# Reading a nanobody interface with a Trametes DRBM protein

The target is a DRBM domain-containing protein from the fungus Trametes, and the sequence used here may be just one domain of it.

Target sequence: MANNGGTVELNNYLQARGLVPMLSWEDKPDGPRHETRWISQCKIGGEVLGTGTGPKLNVARDAAANEALVVLHARDANPETEDGGDAKTAVPEPATSGLRDSPEDRSTFR

The site combines a helical surface with loop residues, some of them near the two ends of the chain. The binder is a nanobody, a single antibody domain whose framework carries three variable loops, CDR1, CDR2 and CDR3.

Starting binder: QVQLVESGGGLVQAGGSLRLSCAASGFTGDIVVSAWYRQAPGKEREWVAAILIVGGITRYADSVKGRFTISRDNAKNTVYLQMNSLKPEDTAVYYCNVEEETRPGYYDNYWGQGTQVTVSA

Here is the predicted structure of the unmutated complex.
């Protein structure tokens, strides 16, 4: 299994797709008594895809990047989840959504 | 020859639990992500849960958060889905998906044949 850290692997993913410019970060310290703890958000195109924490900034970012990768891989494996009309969430919306569904079955209930 | 063998499906009453397994074999490269999807009759296949092998990071669809847990046994190259508090709407064929990294940032996906889960009211 590849042993690369999350930010390295995320960069590889994005480079392969020409999406590196879409990557941005929001980082901040966590809580008063945890001044050595960081919370990082990994954003792609402004959308938060992962959040991570750690005792150092790079650790928090790696954790956030790994969460984002889970999301990105799920979208790639099942592109129809992106059209679910709900790309905001745990990233992949249940595939009950979107044009994926070849509109057909979605309309039955929703 | 790459093979994904799913097991653990079945019939269960609402509120019950099932544990699905997906044993992967025959890969020559690195498995980087394992995931579960499901497809109910007349519906599109939907993502349920995934685990990134490096770091063990897990994510879930909103509909299953708090009820389902994905995990992996690296030694057996097997991914599991523990499904608790099952509801009739969880009824579906569940599919295992495994991603192999063929070069940095490029992945091939493999799919299992599916295992039926039926939750009776």
């Amino acid at each position: 299994m590849a042993n690369n850290g999350g930010t390295v692997e995320l960069n590889n993913y994005l480079q392969a797709r020409g999406l590196v410019p879409m990557l941005s970060w929001e980082d901040k310290p966590d809580g008063p008594r945890h001044e050595t703890r960081w919370i990082s958000q990994c954003k792609i195109g402004g959308e938060v895809l992962g959040t991570g924490t750690g005792p150092k900034l790079n650790v928090a970012r790696d954790a956030a990047a790994n969460e984002a990768l889970v999301v990105l891989h799920a979208r790639d494996a099942n592109p129809e989840t992106e059209d679910g009309g709900d790309a905001k969430t745990a990233v992949p919306e249940p595939a009950t959504s979107g044009l994926r569904d070849s509109p057909e079955d979605r309309s039955t209930f929703r | 020859q790459v093979q994904l063998v799913e097991s653990g499906g079945g019939l269960v009453q609402a509120g019950g639990s099932l544990r699905l397994s997906c044993a992967a074999s025959g890969f020559t490269g690195d498995i980087v992500v394992s995931a579960w999807y499901r497809q109910a009759p007349g519906k599109e296949r939907e993502w349920v849960a995934a685990i990134l092998i490096v770091g063990g990071i897990t994510r879930y669809a909103d509909s299953v958060k708090g009820r389902f847990t994905i995990s992996r046994d690296n030694a057996k190259n097997t991914v599991y889905l523990q499904m608790n508090s099952l509801k009739p709407e969880d009824t579906a064929v569940y599919y295992c998906n495994v991603e192999e990294e063929t070069r940095p940032g490029y992945y091939d996906n493999y799919w299992g044949q599916g295992t039926q889960v039926t939750v009776s009211a």

Numbering runs sequentially along each chain and follows no antibody scheme. Target residues are labelled as such; all other residues, and all mutations, belong to the binder. Every structure, and every verdict on how a mutation affects binding, is computed rather than measured. Each trial modifies the best design so far, called the current lead.

## CDR3 and the target helices

Trial 1. If E to R at position 99 is applied to the binder, predicted binding goes up sharply. The starting design has no reliable placement on the target, whereas the mutant settles with R99, in CDR3, packed against target H73 and D76. It hydrogen bonds to the histidine and forms a salt bridge with the aspartate. Reversing the charge probably turns repulsion from target D76 into attraction, enough to outweigh the nearby positive charge of target R17. This design becomes the current lead.

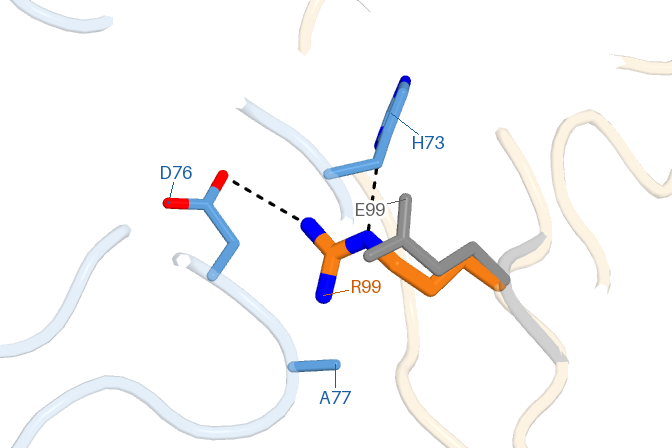
E to R at position 99, with the old binder laid onto the new pose, the old side chain gray, the new one orange, and target H73, D76 and A77 blue. Throughout, dashed lines are the polar contacts of just the one model drawn; the text counts only contacts that most of the models share.

Trial 2. The binder is altered by D to L at position 30, E to Y at 101, Y to N at 106 and Y to F at 107. Its predicted grip loosens greatly, and no dependable pose remains. In the current lead, Y106 rests on target A16, while Y107 lies against target Y13 and H73 and hydrogen bonds to target E9. Phenylalanine lacks the hydroxyl for that bond. This loss may outweigh any relief from removing E101's charge beside target E9, though the mutations cannot be judged separately.

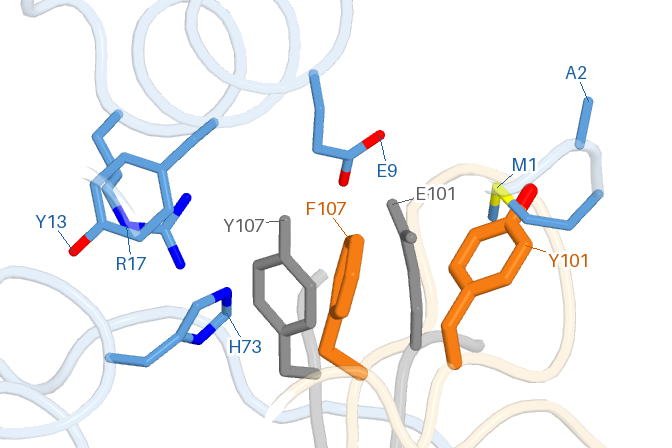
Y to F at 107 and E to Y at 101, overlaid near target E9, Y13 and H73.

## CDR2, CDR3 and the helical surface

Trial 3. With A to D at position 50, V to I at 54, I to F at 57 and N to E at 109, predicted binding comes out far weaker than for the current lead. Beforehand, A50 grazes target V70, V54 meets target N3 and G5, I57 lies on target E67, and N109 hydrogen bonds to the backbone of target A77. The variant cannot be placed with confidence. New negative charges beside nonpolar side chains, or extra bulk in CDR2, could be responsible.

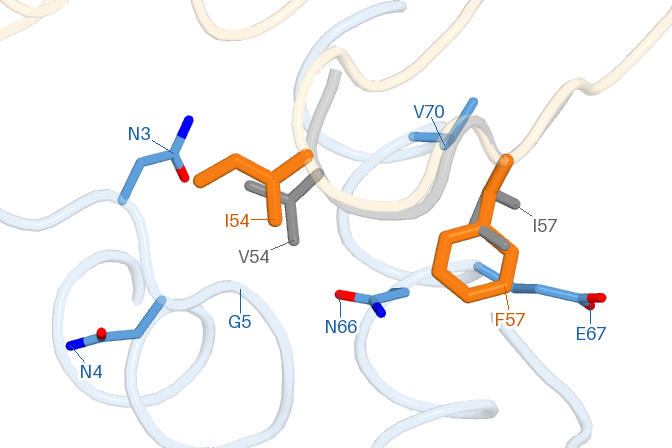
I to F at 57 and V to I at 54, overlaid near target N3, G5 and E67.

Trial 4. If I to T at position 57 and R to K at 59 are applied, binding is predicted to rise. The pose shifts, and the smaller, more polar T57 touches target N66 as well as E67. Where R59 hydrogen bonds to the backbone of target L49, K59 instead forms a salt bridge with target E67, and its packing extends from target V70 to V71. Lysine's charged tip and nonpolar stem plausibly suit an acid flanked by valines, but the credit belongs to the pair. Both mutations are carried forward.

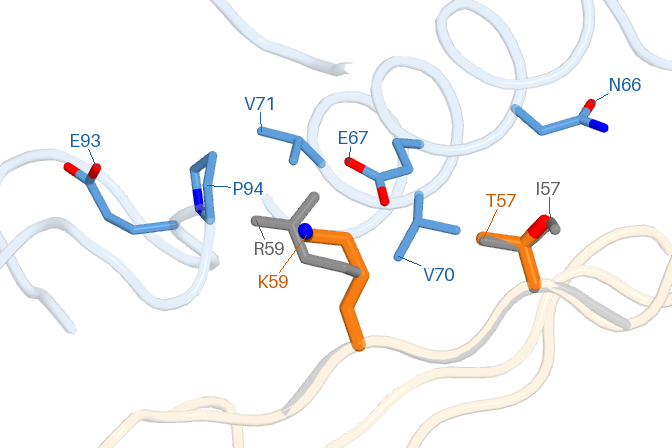
R to K at 59 and I to T at 57, overlaid near target N66, E67, V70 and V71.

Trial 5. The binder receives K to T at position 59 and G to Q at 105. Its modelled grip loosens. Q105 keeps the backbone hydrogen bond to target R17, adds hydrogen bonds to target E9 and R17, and lies against target N12 and A16. However, T59 cannot form the salt bridge to target E67. As the pose moves, R99 also loses its bridge to target D76, and P104 and Y106 lose their packing on target N12 and A16. The local gains apparently fail to cover these losses.

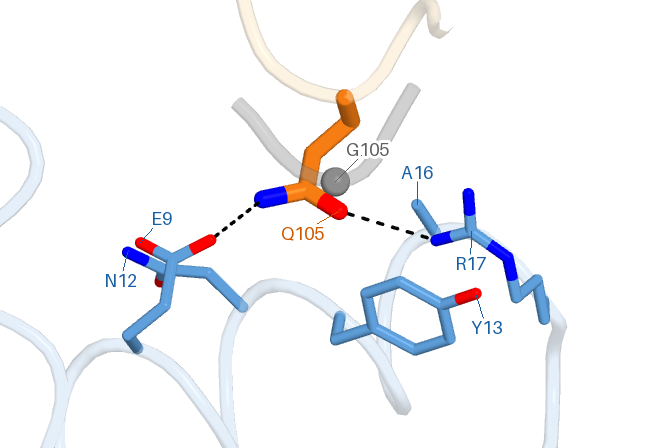
G to Q at 105, with target E9, N12, A16 and R17.

Trial 6. With V to S at position 33, E to H at 101, Y to V at 106 and Y to E at 110, computed binding is much weaker, and no convincing pose emerges. In the current lead, V33 sits against target H73, and Y106 both contacts target A16 and hydrogen bonds to its backbone. Shrinking these side chains may remove useful support. As in trial 2, removing E101's charge near target E9 does not rescue the combination.

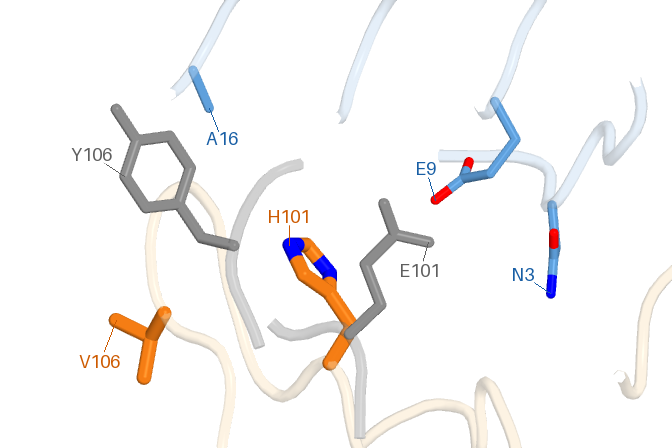
E to H at 101 and Y to V at 106, overlaid near target N3, E9 and A16.

Trial 7. If A to T at position 50 and K to I at 59 are introduced, predicted binding falls steeply and the placement becomes uncertain. Isoleucine might suit target V70 and V71, but it cannot replace lysine's salt bridge with target E67. Threonine may also crowd the spot where A50 brushes target V70.

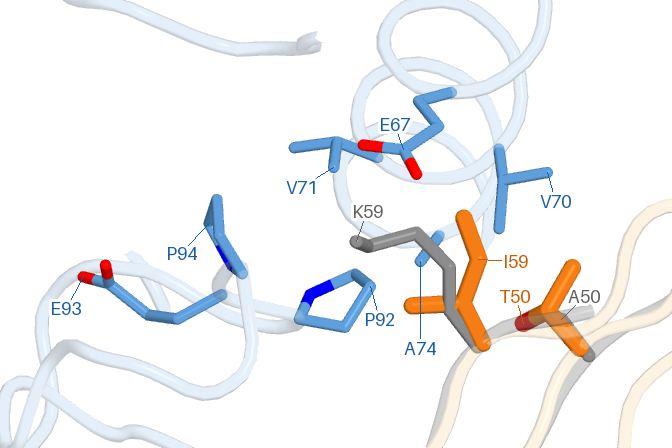
K to I at 59 and A to T at 50, overlaid near target E67, V70 and V71.

## The variable loops and the target's chain ends

Trial 8. The binder is altered by V to L at position 32, S to A at 34, V to S at 54 and Y to I at 110. Its predicted grip tightens, in a different pose. V32 only skims target H73, whereas the longer L32 nestles against target N4, E9 and H73. S54 exchanges valine's faint contact with target N4 and G5 for a hydrogen bond to target N3. Positions 34 and 110 make no lasting contact before or after, so better reach at 32 and a polar match at 54 are the likelier explanations, though neither is isolated.

All four mutations enter the current lead. In its new pose, K59 still lies against target E67 and V70, but without the salt bridge.

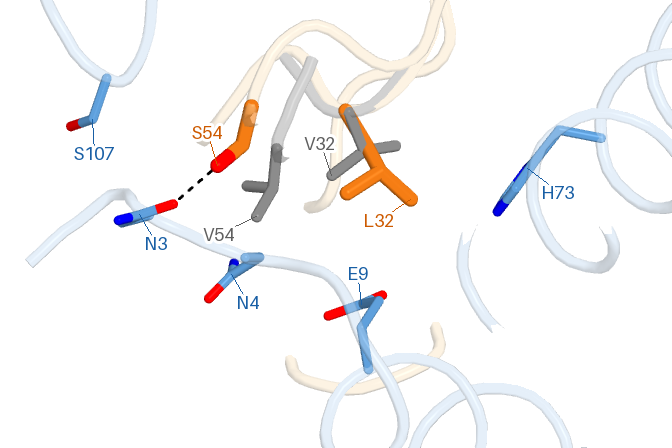
V to L at 32 and V to S at 54, overlaid near target N3, N4, E9 and H73.

Trial 9. With G to K at position 56, T to D at 57, E to D at 101 and N to R at 109, binding is expected to be far weaker. No trustworthy pose is found. D57 would put a negative charge where threonine touches target E67, and the long R109 may not reproduce asparagine's hydrogen bond to the backbone of target A77. D101, meanwhile, retains the negative charge that sits near target E9.

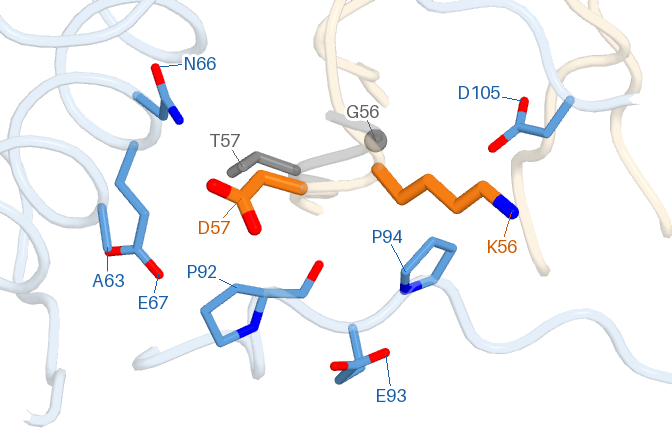
T to D at 57 and G to K at 56, overlaid near target N66 and E67.

Trial 10. If S to Q at position 54 and K to Q at 59 are applied, modelled binding drops a long way. Q59 hydrogen bonds to target E67 and stays against target V70, but Q54 loses the bond to target N3 and merely grazes target A2. The binder also shifts, separating F27 from target R110. Keeping both side chains polar seems insufficient when length and charge change.

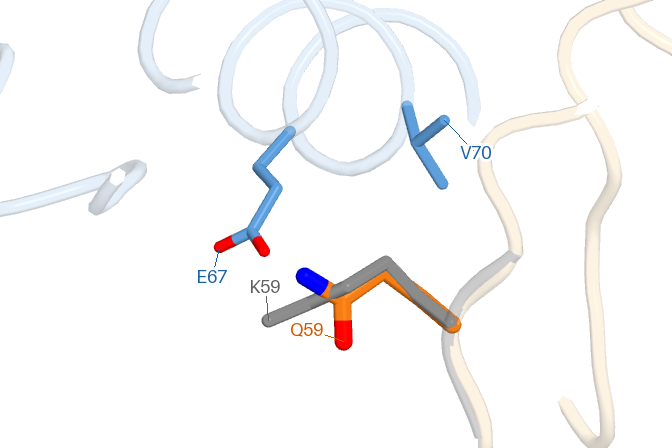
K to Q at 59, overlaid near target E67 and V70.

Trial 11. The binder takes L to F at position 32, R to G at 99, Y to L at 107 and N to V at 109. Its predicted hold is greatly weakened, leaving no well-defined pose. The new side chains cannot supply R99's salt bridge to target D76, Y107's hydrogen bond to target E9 or N109's bond to target A77. L32, R99 and Y107 also all touch target H73, so the packing around that ring probably suffers too.

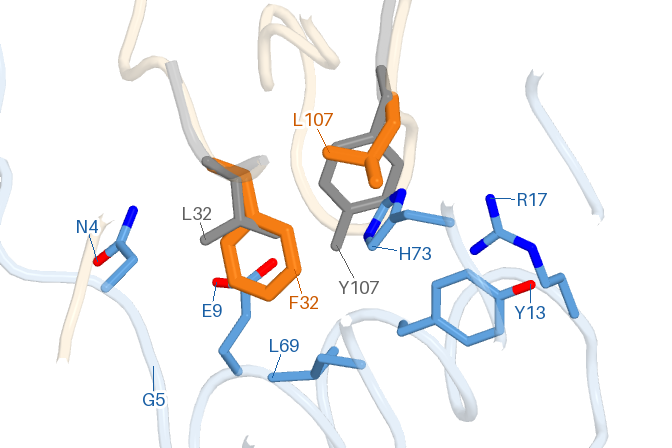
Y to L at 107 and L to F at 32, overlaid near target N4, E9, Y13 and H73.

Trial 12. With F to I at position 27, V to T at 33, S to G at 54 and Y to R at 107, predicted binding comes out far weaker, without a settled placement. The mutations remove the ring that lies on target F109 and R110 and the hydroxyl that bonds to target N3, while making position 33 more polar beside target H73. Arginine at 107 could in principle pair with target E9, but may fit target Y13 and H73 less well than tyrosine does.

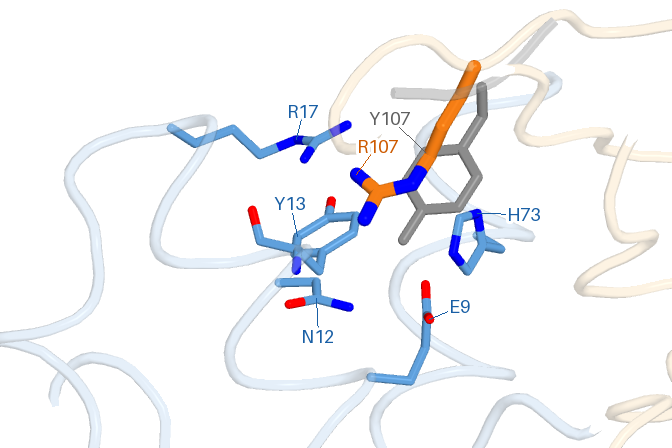
Y to R at 107, overlaid near target E9, Y13, R17 and H73.

## Binder position 54 and the surrounding loops

Trial 13. If S to T at position 54 and G to D at 56 are introduced, computed binding goes down. Threonine keeps a hydroxyl, yet it loses the hydrogen bond to target N3 and only brushes target E9. Position 56 makes no persistent contact in either form. In the shifted pose, F27 leaves target R110, and both L32's packing and Y107's hydrogen bond with target E9 disappear. Small changes in CDR2 thus seem able to disturb the other loops.

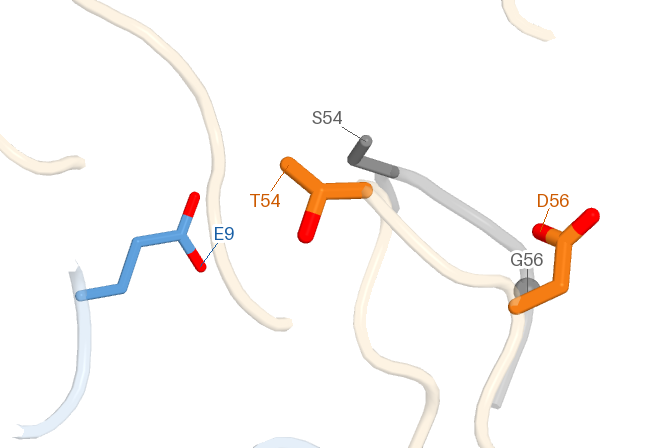
S to T at 54 and G to D at 56, overlaid near target E9.

Trial 14. The binder is altered by S to L at position 54 alone. Its predicted grip loosens. Leucine gives up the hydrogen bond to target N3 and rests on target R106. The pose adjusts, so that framework R72 gains a salt bridge with target D105, and framework N74 gains packing and a hydrogen bond with target S107. This single mutation shows a modelled preference for serine over leucine. The lost bond may be why, although the contacts alone do not explain why the gains fail to compensate.

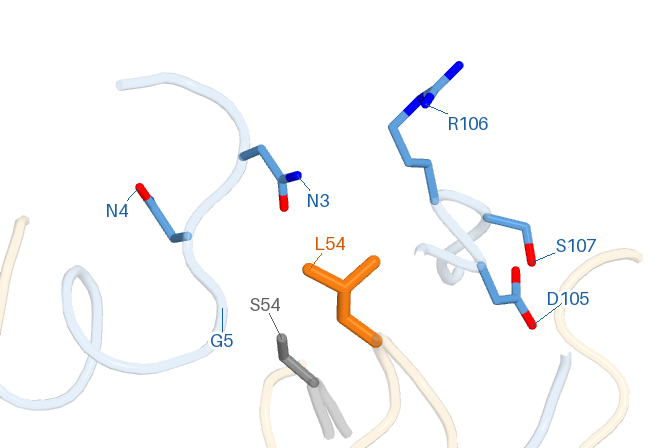
S to L at 54, with target N3, D105, R106 and S107.

Trial 15. With F to Y at position 27, G to E at 56, R to Y at 99 and Y to H at 107, expected binding is much weaker, and the binder finds no reliable position. Tyrosine at 99 cannot form the salt bridge with target D76, and histidine at 107 may be too short to reach target E9. Y27 also adds a hydroxyl to the ring that meets target F109 and R110. Any of these could contribute.

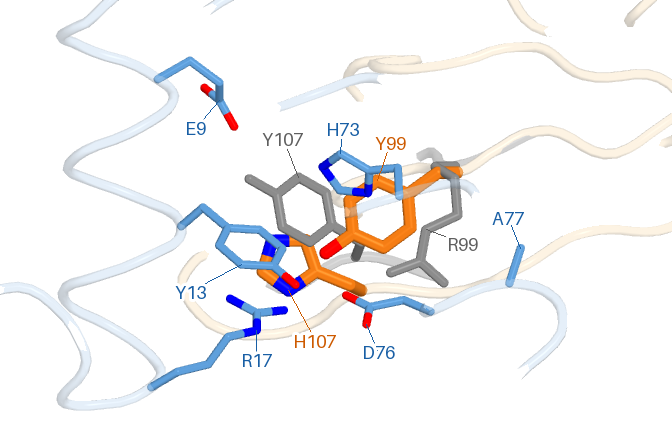
R to Y at 99 and Y to H at 107, overlaid near target E9, Y13, H73 and D76.

Trial 16. If I to V at position 31, I to M at 51, S to R at 54 and G to N at 56 are applied, predicted binding declines. The shorter V31 no longer reaches target F109, and R54 trades the bond to target N3 for glancing contact with target N4 and E9. Contacts at 51 and 56 stay marginal or absent. As the pose moves, L52 gains target V70 but F27 loses target R110. A poorer hold on both ends of the target chain is a plausible cause.

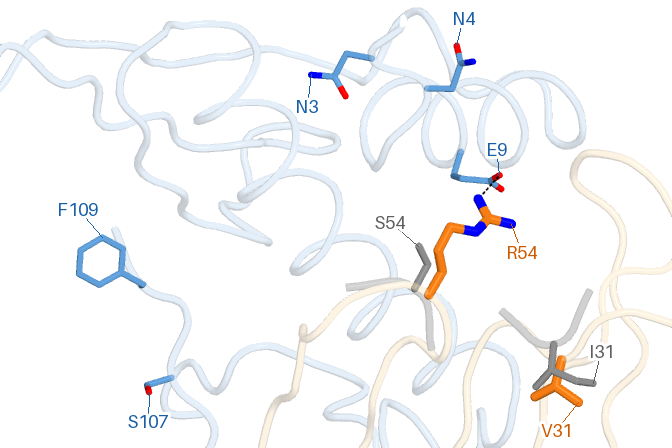
S to R at 54 and I to V at 31, with target N3, N4, E9 and F109.

## The surface around target N66, V70 and H73

Trial 17. The binder receives D to V at position 30, I to V at 51, L to H at 52 and N to L at 97. Its modelled grip slackens greatly. H52 keeps leucine's contact with target N66 and adds a hydrogen bond, while positions 51 and 97 remain peripheral. V30, however, loses aspartate's hydrogen bond to target N4. The accompanying shift removes the packing of F27 on target R110, L32 on target H73 and Y37 on target N78, and these scattered losses probably outweigh the new bond.

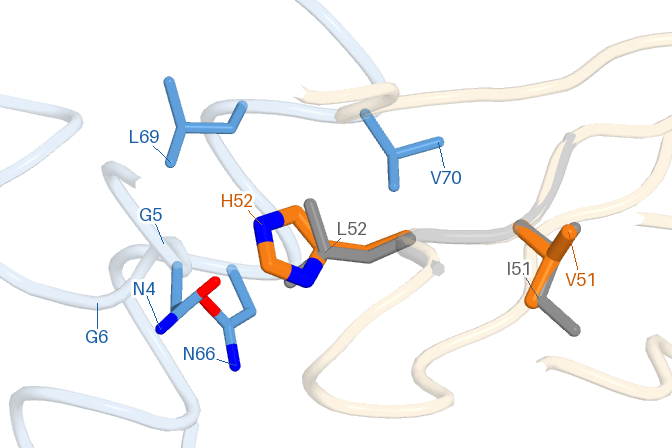
L to H at 52 and I to V at 51, overlaid near target N66, L69 and V70.

Trial 18. With L to M at position 52 and Y to S at 107, predicted binding falls far below that of the current lead, and no clear pose survives. Serine has a hydroxyl, but lacks the ring that lies on target Y13 and H73 and carries tyrosine's hydroxyl out to target E9. That looks like the larger disruption, although a cost from methionine beside target N66 cannot be excluded.

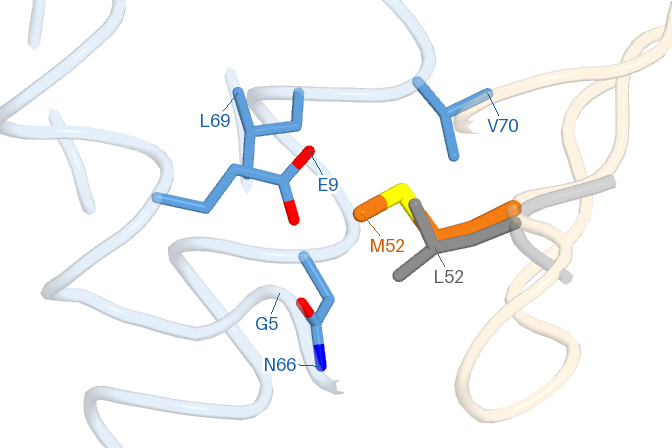
L to M at 52, with target N66, L69 and V70.

Trial 19. If V to I at position 33, I to L at 53, T to D at 58 and P to K at 104 are introduced, binding is predicted to weaken. I33 touches target V70 as well as H73, K104 keeps proline's contact with target N12, and position 58 still has no regular partner. But L53 loses isoleucine's packing on target T108 and F109, and the shifted pose parts F27 from target R110 and Y107 from target Y13. These losses may explain the decline.

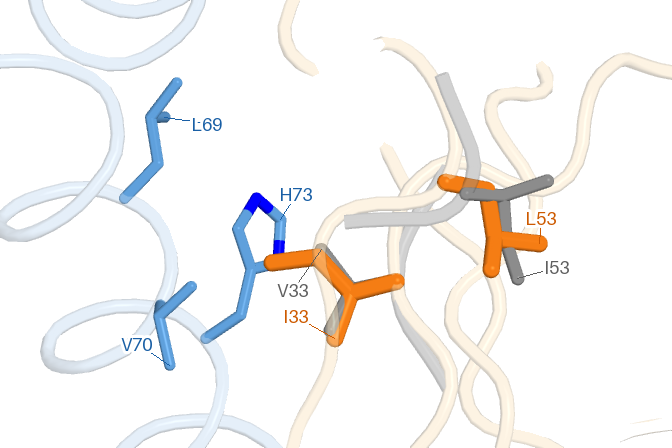
V to I at 33 and I to L at 53, overlaid near target L69, V70 and H73.

## The interface as a whole

The best design overall comes from trial 8. It has a confidently modelled interface and is predicted to bind far better than the start. It carries R99 from trial 1, T57 and K59 from trial 4, and L32, A34, S54 and I110 from trial 8.

Final binder: QVQLVESGGGLVQAGGSLRLSCAASGFTGDILVAAWYRQAPGKEREWVAAILISGGTTKYADSVKGRFTISRDNAKNTVYLQMNSLKPEDTAVYYCNVREETRPGYYDNIWGQGTQVTVSA

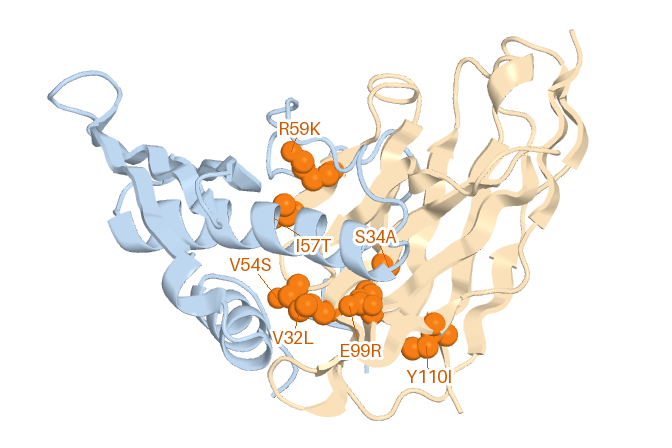
The whole final complex, with the target pale blue, the binder pale orange and the side chains that differ from the start shown as orange spheres.

On the helices, the predictions favor arginine at 99 to pair with target D76 and H73, the clearest gain from a single mutation. Nonpolar L32 and V33 also pack around target H73, alongside Y107, whose ring meets target Y13 and whose hydroxyl can reach target E9. Every variant replacing Y107 is predicted to bind far worse, though each carries other mutations. The favored design also has compact, neutral T57 and positive K59 beside target E67, and N109 bonded to the backbone of target A77.

At the target's chain ends, the predictions favor small, polar serine at 54, bonded to target N3, with D30 bonded to target N4. Hydrophobic F27, I31 and I53 gather around target F109, supported by framework A24 and V79.

The predictions argue against a bulky replacement for S54 and, less directly, against removing the charge at 59 or 99, altering Y107, or placing acids at 50, 57 or 109. They also discourage adding a local contact at the expense of the wider fit, and favor a binder that holds the helices and both chain ends together.